Engineer: Which surface of the target, a head-tail adaptor protein from the Terrabacteria group, does this nanobody cover?

The target sequence is: MGYFTNLLTQRAVLKTVNGSDSDGRPNIIALDEIDCRIEFKHSLTVNSQGQELTSSGRLYTESVVKVDDILEIKDKEFKVINVNPYYPLADSICAVNEVYFA

The starting nanobody is: QVQLVESGGGLVQPGGSLRLSCAASGFTFSRFSMNWYRQVPGQGLEWVTSIGRTGYTSYADSVKGRFTVSRDNPKSTVSLQMNSLKPEDTGVYYCMAIRRRPSDEYHWGQGTQVTVSS

The predicted pose of the binder on its target:
């Protein structure tokens, strides 16, 4: 059980993306439901390359999420723009990911 | 031993129907989302439809209104009802189980052939 499991009571659809087709549409290679907590709040995030990005919101999940994946929340699609993993203990297997989307 | 076994494929005329089934064993089926893919000759794998752990469904535009996915957790099966079949639906259909918590876990079936031709 994850450190934040009892707080992750919402659901979103995660569409795993691998590249784009010839028309520029994302190639969806998997779809899963994820348990999460969603905050729709305009904010800034800084990715691992030091770039400052503007988000429409963020969510917390114990699920694996990658930049450029697509989140569907209440029939709207958002692109994952940054993912910040959090490990409450150095040897913990229970990570929560702070996921920024726009 | 993890297994996903598809069945129900075959030869059908355009406009016909088929029902595919995927039987799962060796893992906790109810913890996984289930996906259907197809391999069209000369093309890569194409995602067809998904059904989530709670029954949420999503379909590729090319199959919406014609295909219906369902799952039966007590029987550890996912099914794909395919109606109004077209020649472009021909291919090998695979089921795939996915769980992305705490880490990625994917299980693939061996596939079942669907052929739509006159």
């Amino acid at each position: 059980m994850g450190y934040f499991t009892n707080l992750l009571t919402q659901r979103a659809v995660l569409k795993t993306v691998n590249g784009s087709d010839s028309d520029g549409r994302p190639n969806i290679i998997a779809l899963d439901e994820i348990d999460c907590r969603i905050e729709f709040k305009h904010s800034l995030t800084v990715n691992s390359q030091g770039q400052e990005l503007t988000s429409s919101g963020r969510l917390y999940t114990e699920s694996v999420v990658k930049v450029d994946d697509i989140l569907e929340i209440k029939d709207k699609e958002f692109k994952v723009i940054n993912v910040n993993p959090y490990y409450p203990l150095a040897d913990s297997i229970c990570a929560v990911n702070e996921v920024y989307f726009a | 031993q993890v297994q996903l076994v598809e069945s129900g494929g075959g030869l059908v005329q355009p406009g016909g129907s088929l029902r595919l089934s995927c039987a799962a064993s060796g893992f906790t089926f109810s913890r996984f989302s289930m996906n259907w893919y197809r391999q069209v000759p000369g093309q890569g794998l194409e995602w067809v439809t998904s059904i989530g752990r709670t029954g949420y469904t999503s379909y590729a535009d090319s199959v919406k209104g014609r295909f219906t996915v369902s799952r039966d957790n007590p029987k550890s099966t996912v099914s794909l009802q395919m109606n109004s079949l077209k020649p472009e639906d021909t291919g090998v259909y695979y089921c795939m189980a996915i769980r992305r918590r705490p880490s990625d876990e994917y299980h693939w079936g061996q596939g079942t052939q669907v052929t739509v031709s006159s």

Analyst: It covers an exposed strand, target I29 to D35, neighboring strands, and a loop at E62 to V64. Numbering is sequential along each chain, not an antibody scheme. All structures and binding effects here are computed, not measured.

Engineer: The first round is M96L. Binder M96, in CDR3, grazes target I29 and A30. Does predicted binding go down?

Analyst: Yes, it goes down, and no reliable pose emerges. Such slight contacts don't explain the loss, and the starting design remains the parent, our best so far.

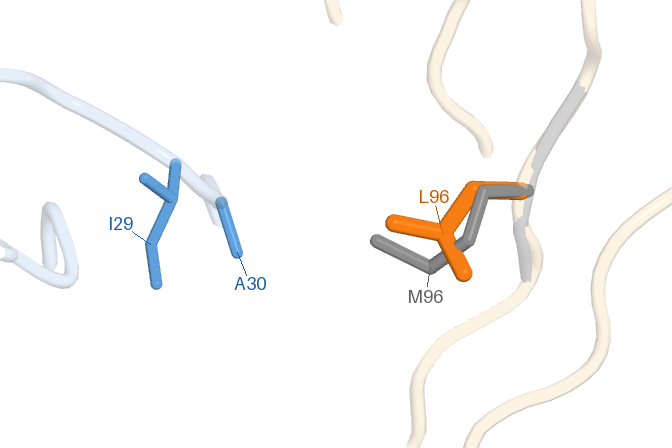
M96L on the parent's pose near target I29 and A30, with the old side chain gray, the new orange and target residues blue. The close-ups each come from a single predicted structure, whose polar contacts are dashed; the discussion ignores those that don't recur across predictions.

Engineer: In CDR2, S50 rests against target L31. Would S50T beat the parent?

Analyst: Probably not; they are predicted to be about even. Threonine also reaches target A30, but its extra methyl apparently buys little. S50 stays.

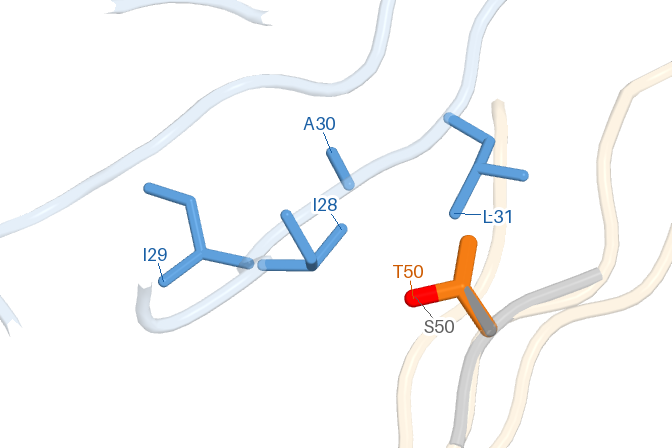
S50T in the variant's pose, near target A30 and L31.

Engineer: N35, in CDR1, hydrogen-bonds to the backbone of target L31. R101, in CDR3, bonds to target T5 and forms a salt bridge with E62. Is N35F+R101N worse than the parent?

Analyst: Yes, it is predicted to be worse, with no trustworthy pose. Phenylalanine's side chain cannot make that hydrogen bond and asparagine lacks the charge, so either could be responsible.

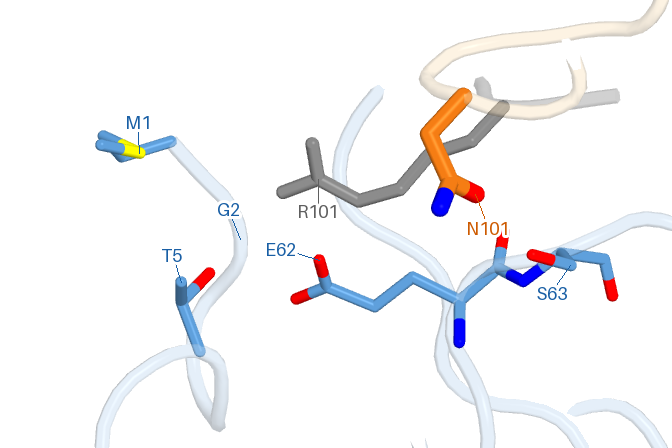
R101N on the parent's pose, near target T5 and E62.

Engineer: In CDR2, T54 touches target R11 and hydrogen-bonds to E33, while S58 skims L31. Does T54F+S58L gain affinity?

Analyst: Yes, predicted affinity improves, making this the parent. F54 lies against target R11 and E33, and L58 against K15 and L31. Binder G55 and Y56 add backbone bonds to E33. More buried surface probably helps, though neither replacement can be credited alone.

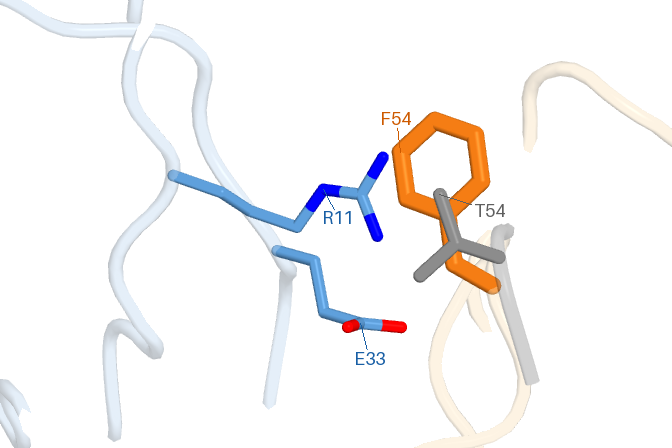
T54F beside target R11 and E33.

Engineer: R100, in CDR3, bonds to target T16, leans on D32 and pairs backbones with V64. What would you anticipate from R100L?

Analyst: A decline in predicted binding. Leucine only brushes target L14, D32, S63 and V64. Losing both hydrogen bonds may leave this version of the loop poorly anchored, so R100 stays.

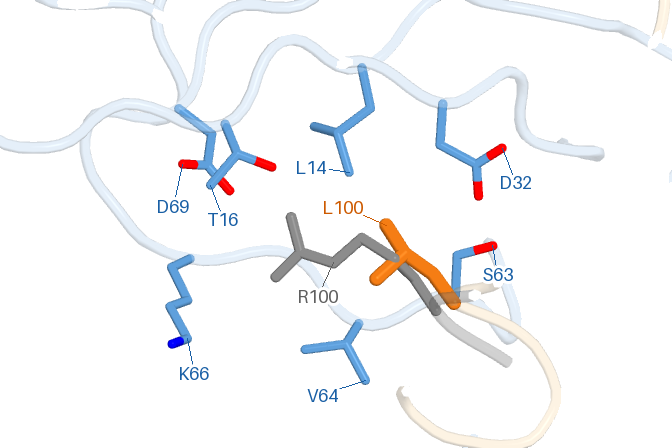
R100L among target T16, D32 and V64.

Engineer: P102, also in CDR3, sits against target C94. Does binding drop with P102T?

Analyst: Yes, the prediction drops and the pose becomes uncertain. Threonine may give up proline's rigidity without adding useful contact.

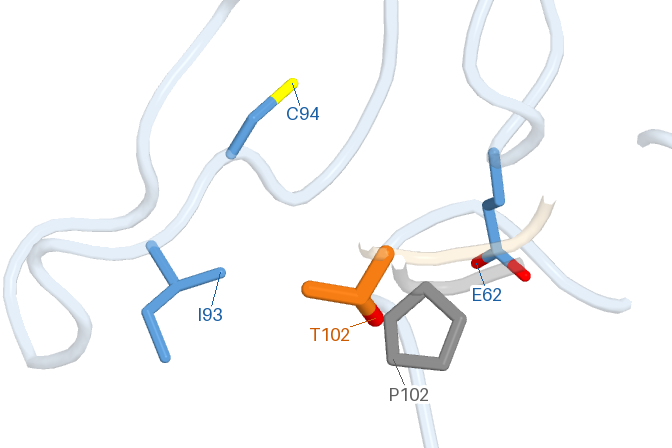
P102T near target E62, I93 and C94.

Engineer: I98, in CDR3, has only a glancing contact with target L31. Would I98L outdo the parent?

Analyst: Most likely, yes, by a large predicted margin, and it becomes the parent. Leucine merely grazes target A30 and L31. Elsewhere, binder D61 gains a salt bridge with target R25, and binder S33 loses its bond to D32. These contacts don't explain so large a gain.

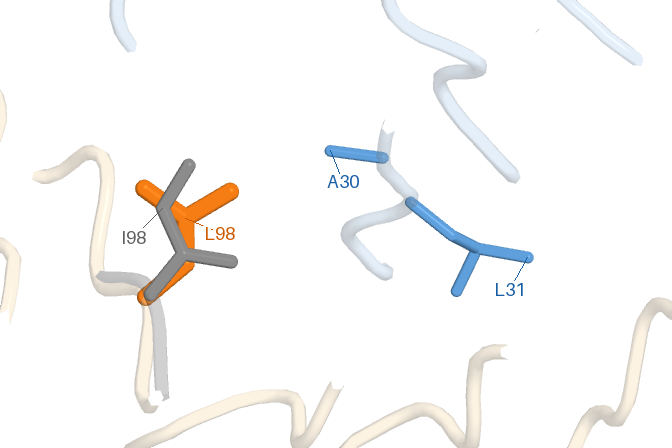
I98L beside target A30 and L31.

Engineer: Next is R100L+R101K+P102Y+Y106R, all in CDR3. R100 contacts target T16, D32 and V64, R101 holds T5 and E62, P102 touches C94, and Y106 has no lasting contact. Is this worse?

Analyst: No, it is predicted to be better, and all four carry forward. Y102 packs against target E62 and C94 and hydrogen-bonds to E62 and the G2 backbone. L100 makes backbone bonds to D32 and V64, K101 keeps the E62 salt bridge, and R106 stays uninvolved. Since R100L hurt earlier, its effect seems to depend on its surroundings. Tyrosine may anchor the loop, but this round doesn't isolate it.

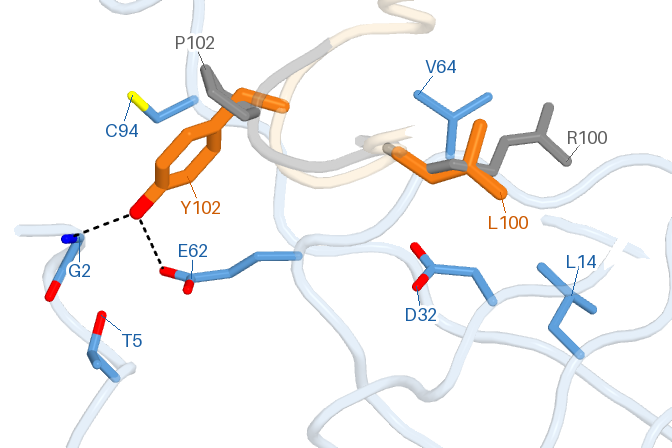
R100L and P102Y with target G2, D32, E62, V64 and C94.

Engineer: K101 pairs with target E62. Does going back with K101R raise affinity?

Analyst: No, predicted affinity is about unchanged, so K101 stays. Arginine keeps the salt bridge and restores the bond to target T5, suggesting that the charge matters more than that bond.

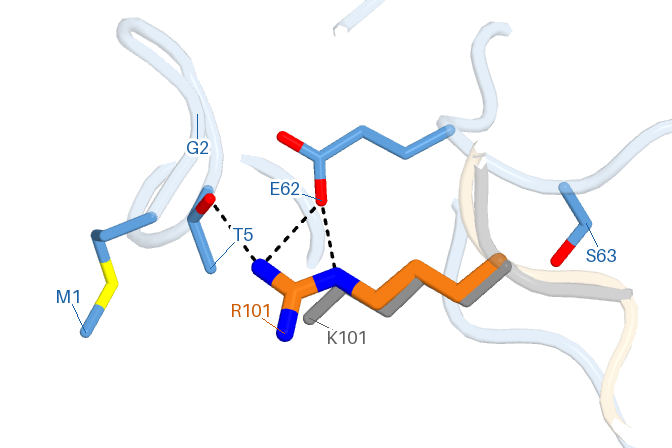
K101R near target T5 and E62.

Engineer: L100 packs and makes backbone bonds with target D32 and V64. What do you expect from L100K?

Analyst: Essentially no change in the prediction, so L100 remains. Lysine trades target D32 for L14 and keeps the V64 contacts. That backbone pairing may matter more than the side chain's identity.

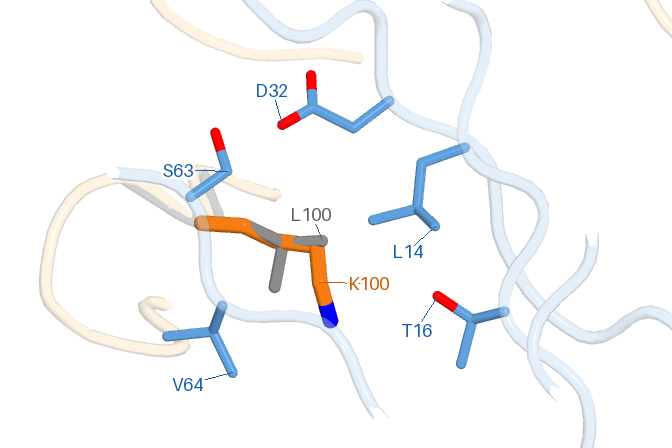
L100K among target L14, D32 and V64.

Engineer: E105, in CDR3, has no stable target contact. Does binding fall with E105R?

Analyst: No, it stays about level in the prediction, and the parent stands. Arginine finds no steady partner either, probably why reversing the charge matters little.

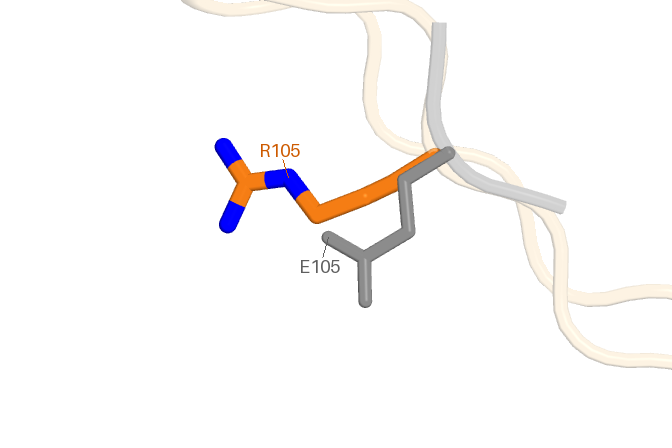
E105R, with no target residue close enough to draw.

Engineer: N35 holds target A30 and L31; R53, in CDR2, bonds to E33 and pairs with D35; F54 covers R11 and E33; and Y102 grips G2, E62 and C94. Would N35S+R53E+F54Y+Y102P beat the parent?

Analyst: Probably not; it is predicted to fall far short. S35 loses contact, E53 sits near the like-charged target D32, and P102 only skims E62 and V64. Y54 adds a bond to target D35, but repulsion and lost anchors plausibly outweigh it.

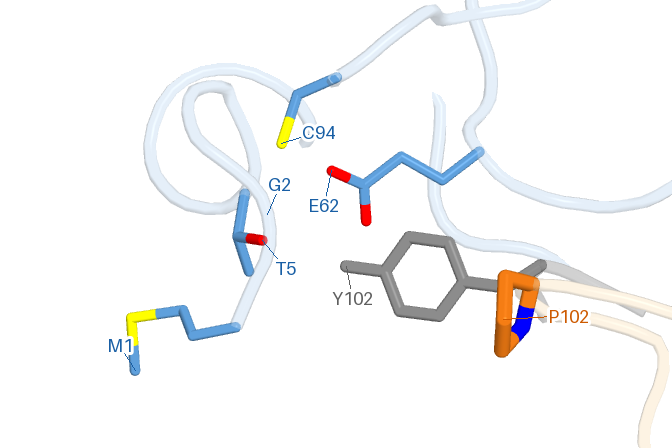
Y102P near target G2, E62 and C94.

Engineer: S50 touches target L31, G52 grazes L31 and E33, and S103 grazes V64. Y56 covers V13, L31, E33 and E72, hydrogen-bonding to the last. Is S50G+G52R+Y56S+S103G worse?

Analyst: Yes, far worse by prediction, with no dependable pose. Serine cannot replace tyrosine's broad surface, and arginine may not fit where glycine sits, but the causes can't be separated.

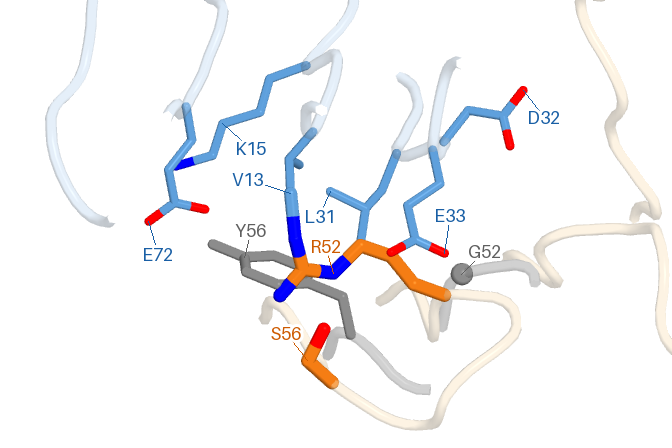
Y56S and G52R near target V13, L31, E33 and E72.

Engineer: N35, G52 and Y102 have the contacts just described, and R99, in CDR3, brushes target D32. Does N35S+G52Y+R99T+Y102Q improve affinity?

Analyst: No, it sharply reduces predicted affinity and leaves the pose unresolved. Crowding at binder position 52 or losing the N35 and Y102 contacts could each contribute.

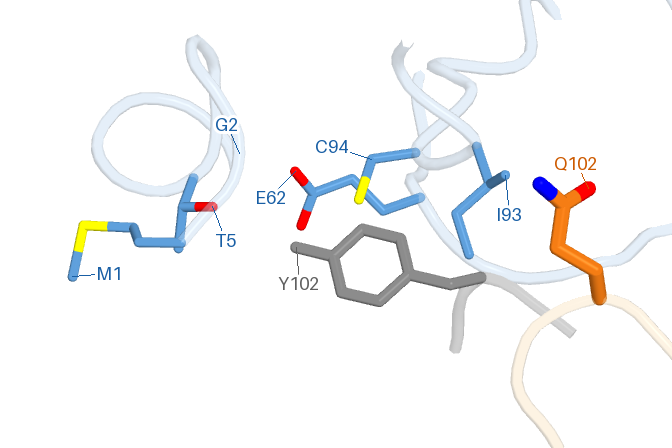
Y102Q on the parent's pose, near target G2, E62 and C94.

Engineer: F54 covers target R11 and E33, G55's backbone bonds to E33, L58 touches K15 and L31, and K101 pairs with E62. What would F54R+G55R+L58M+K101H do?

Analyst: Lower predicted binding. R54 gains a salt bridge with target D35 but sits near positive R11. R55 keeps the backbone bond, and M58 also reaches I28. H101 hydrogen-bonds to E62 without a salt bridge, one plausible cost among several.

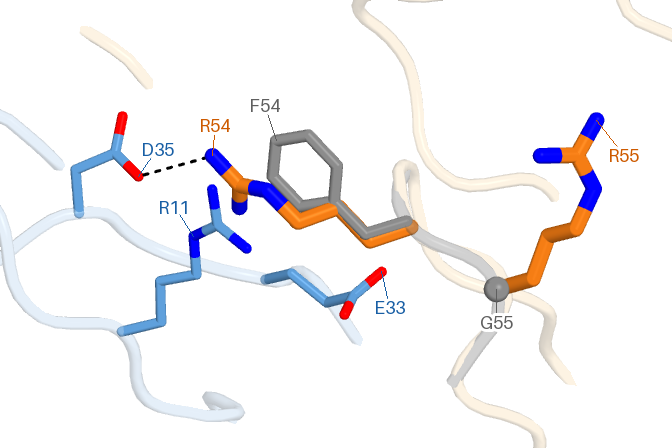
F54R and G55R near target R11, E33 and D35.

Engineer: G52 lies lightly against target L31 and E33, with F54 on R11 and E33. Does G52Y+F54G lower binding?

Analyst: Yes, predicted binding falls steeply, and no convincing pose appears. Tyrosine may crowd the strand, while glycine removes the packing at position 54.

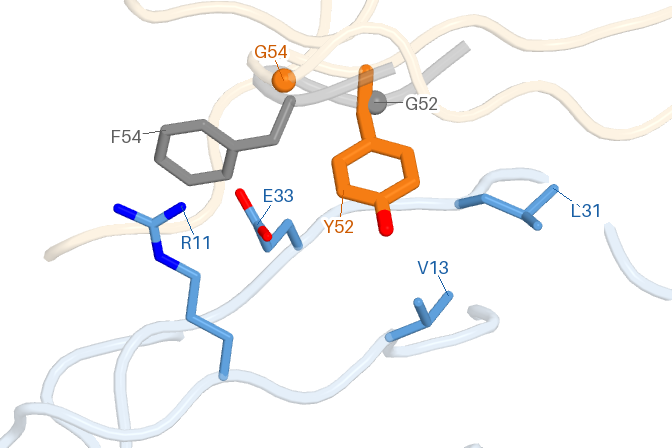
G52Y and F54G near target R11, L31 and E33.

Engineer: Take F54K alone, replacing the ring on target R11 and E33. Would it beat the parent?

Analyst: Probably not; they are about even in the prediction. Lysine keeps the packing and the backbone bond to E33 despite R11's like charge, so a ring seems unnecessary. F54 stays.

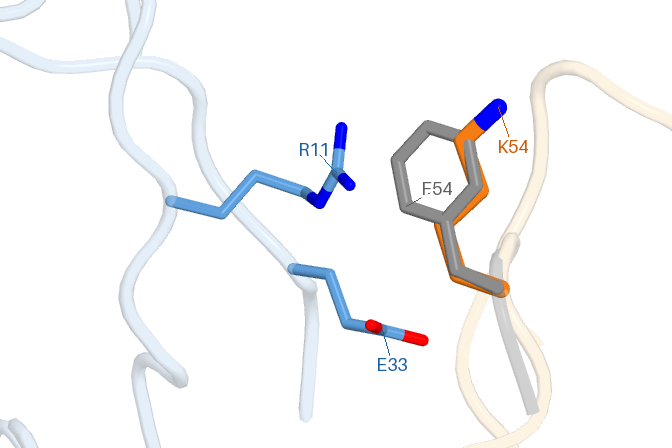
F54K beside target R11 and E33.

Engineer: Which design is best overall?

Analyst: The one carrying T54F+S58L+I98L+R100L+R101K+P102Y+Y106R. It is predicted to bind far better than the start, with a confidently modelled interface.

Its sequence is: QVQLVESGGGLVQPGGSLRLSCAASGFTFSRFSMNWYRQVPGQGLEWVTSIGRFGYTLYADSVKGRFTVSRDNPKSTVSLQMNSLKPEDTGVYYCMALRLKYSDERHWGQGTQVTVSS

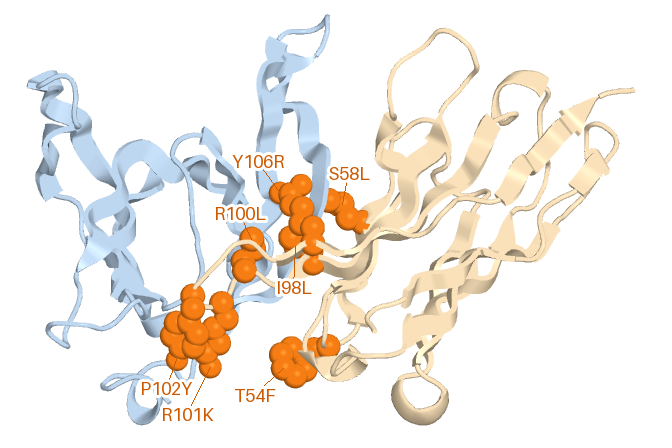
The final complex, target pale blue and binder pale orange, with changed side chains as orange spheres.

Engineer: What does this target want from a binder?

Analyst: The predictions favor hydrogen bonds along the backbone of target I29 to E33, supplied by binder S33, N35, Y37 and R53, with R53 also pairing with D35. They favor a long or aromatic side chain at binder 54, tyrosine at 56, and leucine at 58 over target K15 and L31. In CDR3, leucine at 98 is the clearest single gain. Position 100 accepts leucine or lysine in the final loop, 101 suits a positive charge facing target E62, and tyrosine at 102 spans G2, E62 and C94.

They disfavor M96L, P102T, and R100L without its accompanying replacements. Bulk at binder 52, acid at 53, and losing N35, Y56 or Y102 also look risky, though that evidence comes only from combined replacements.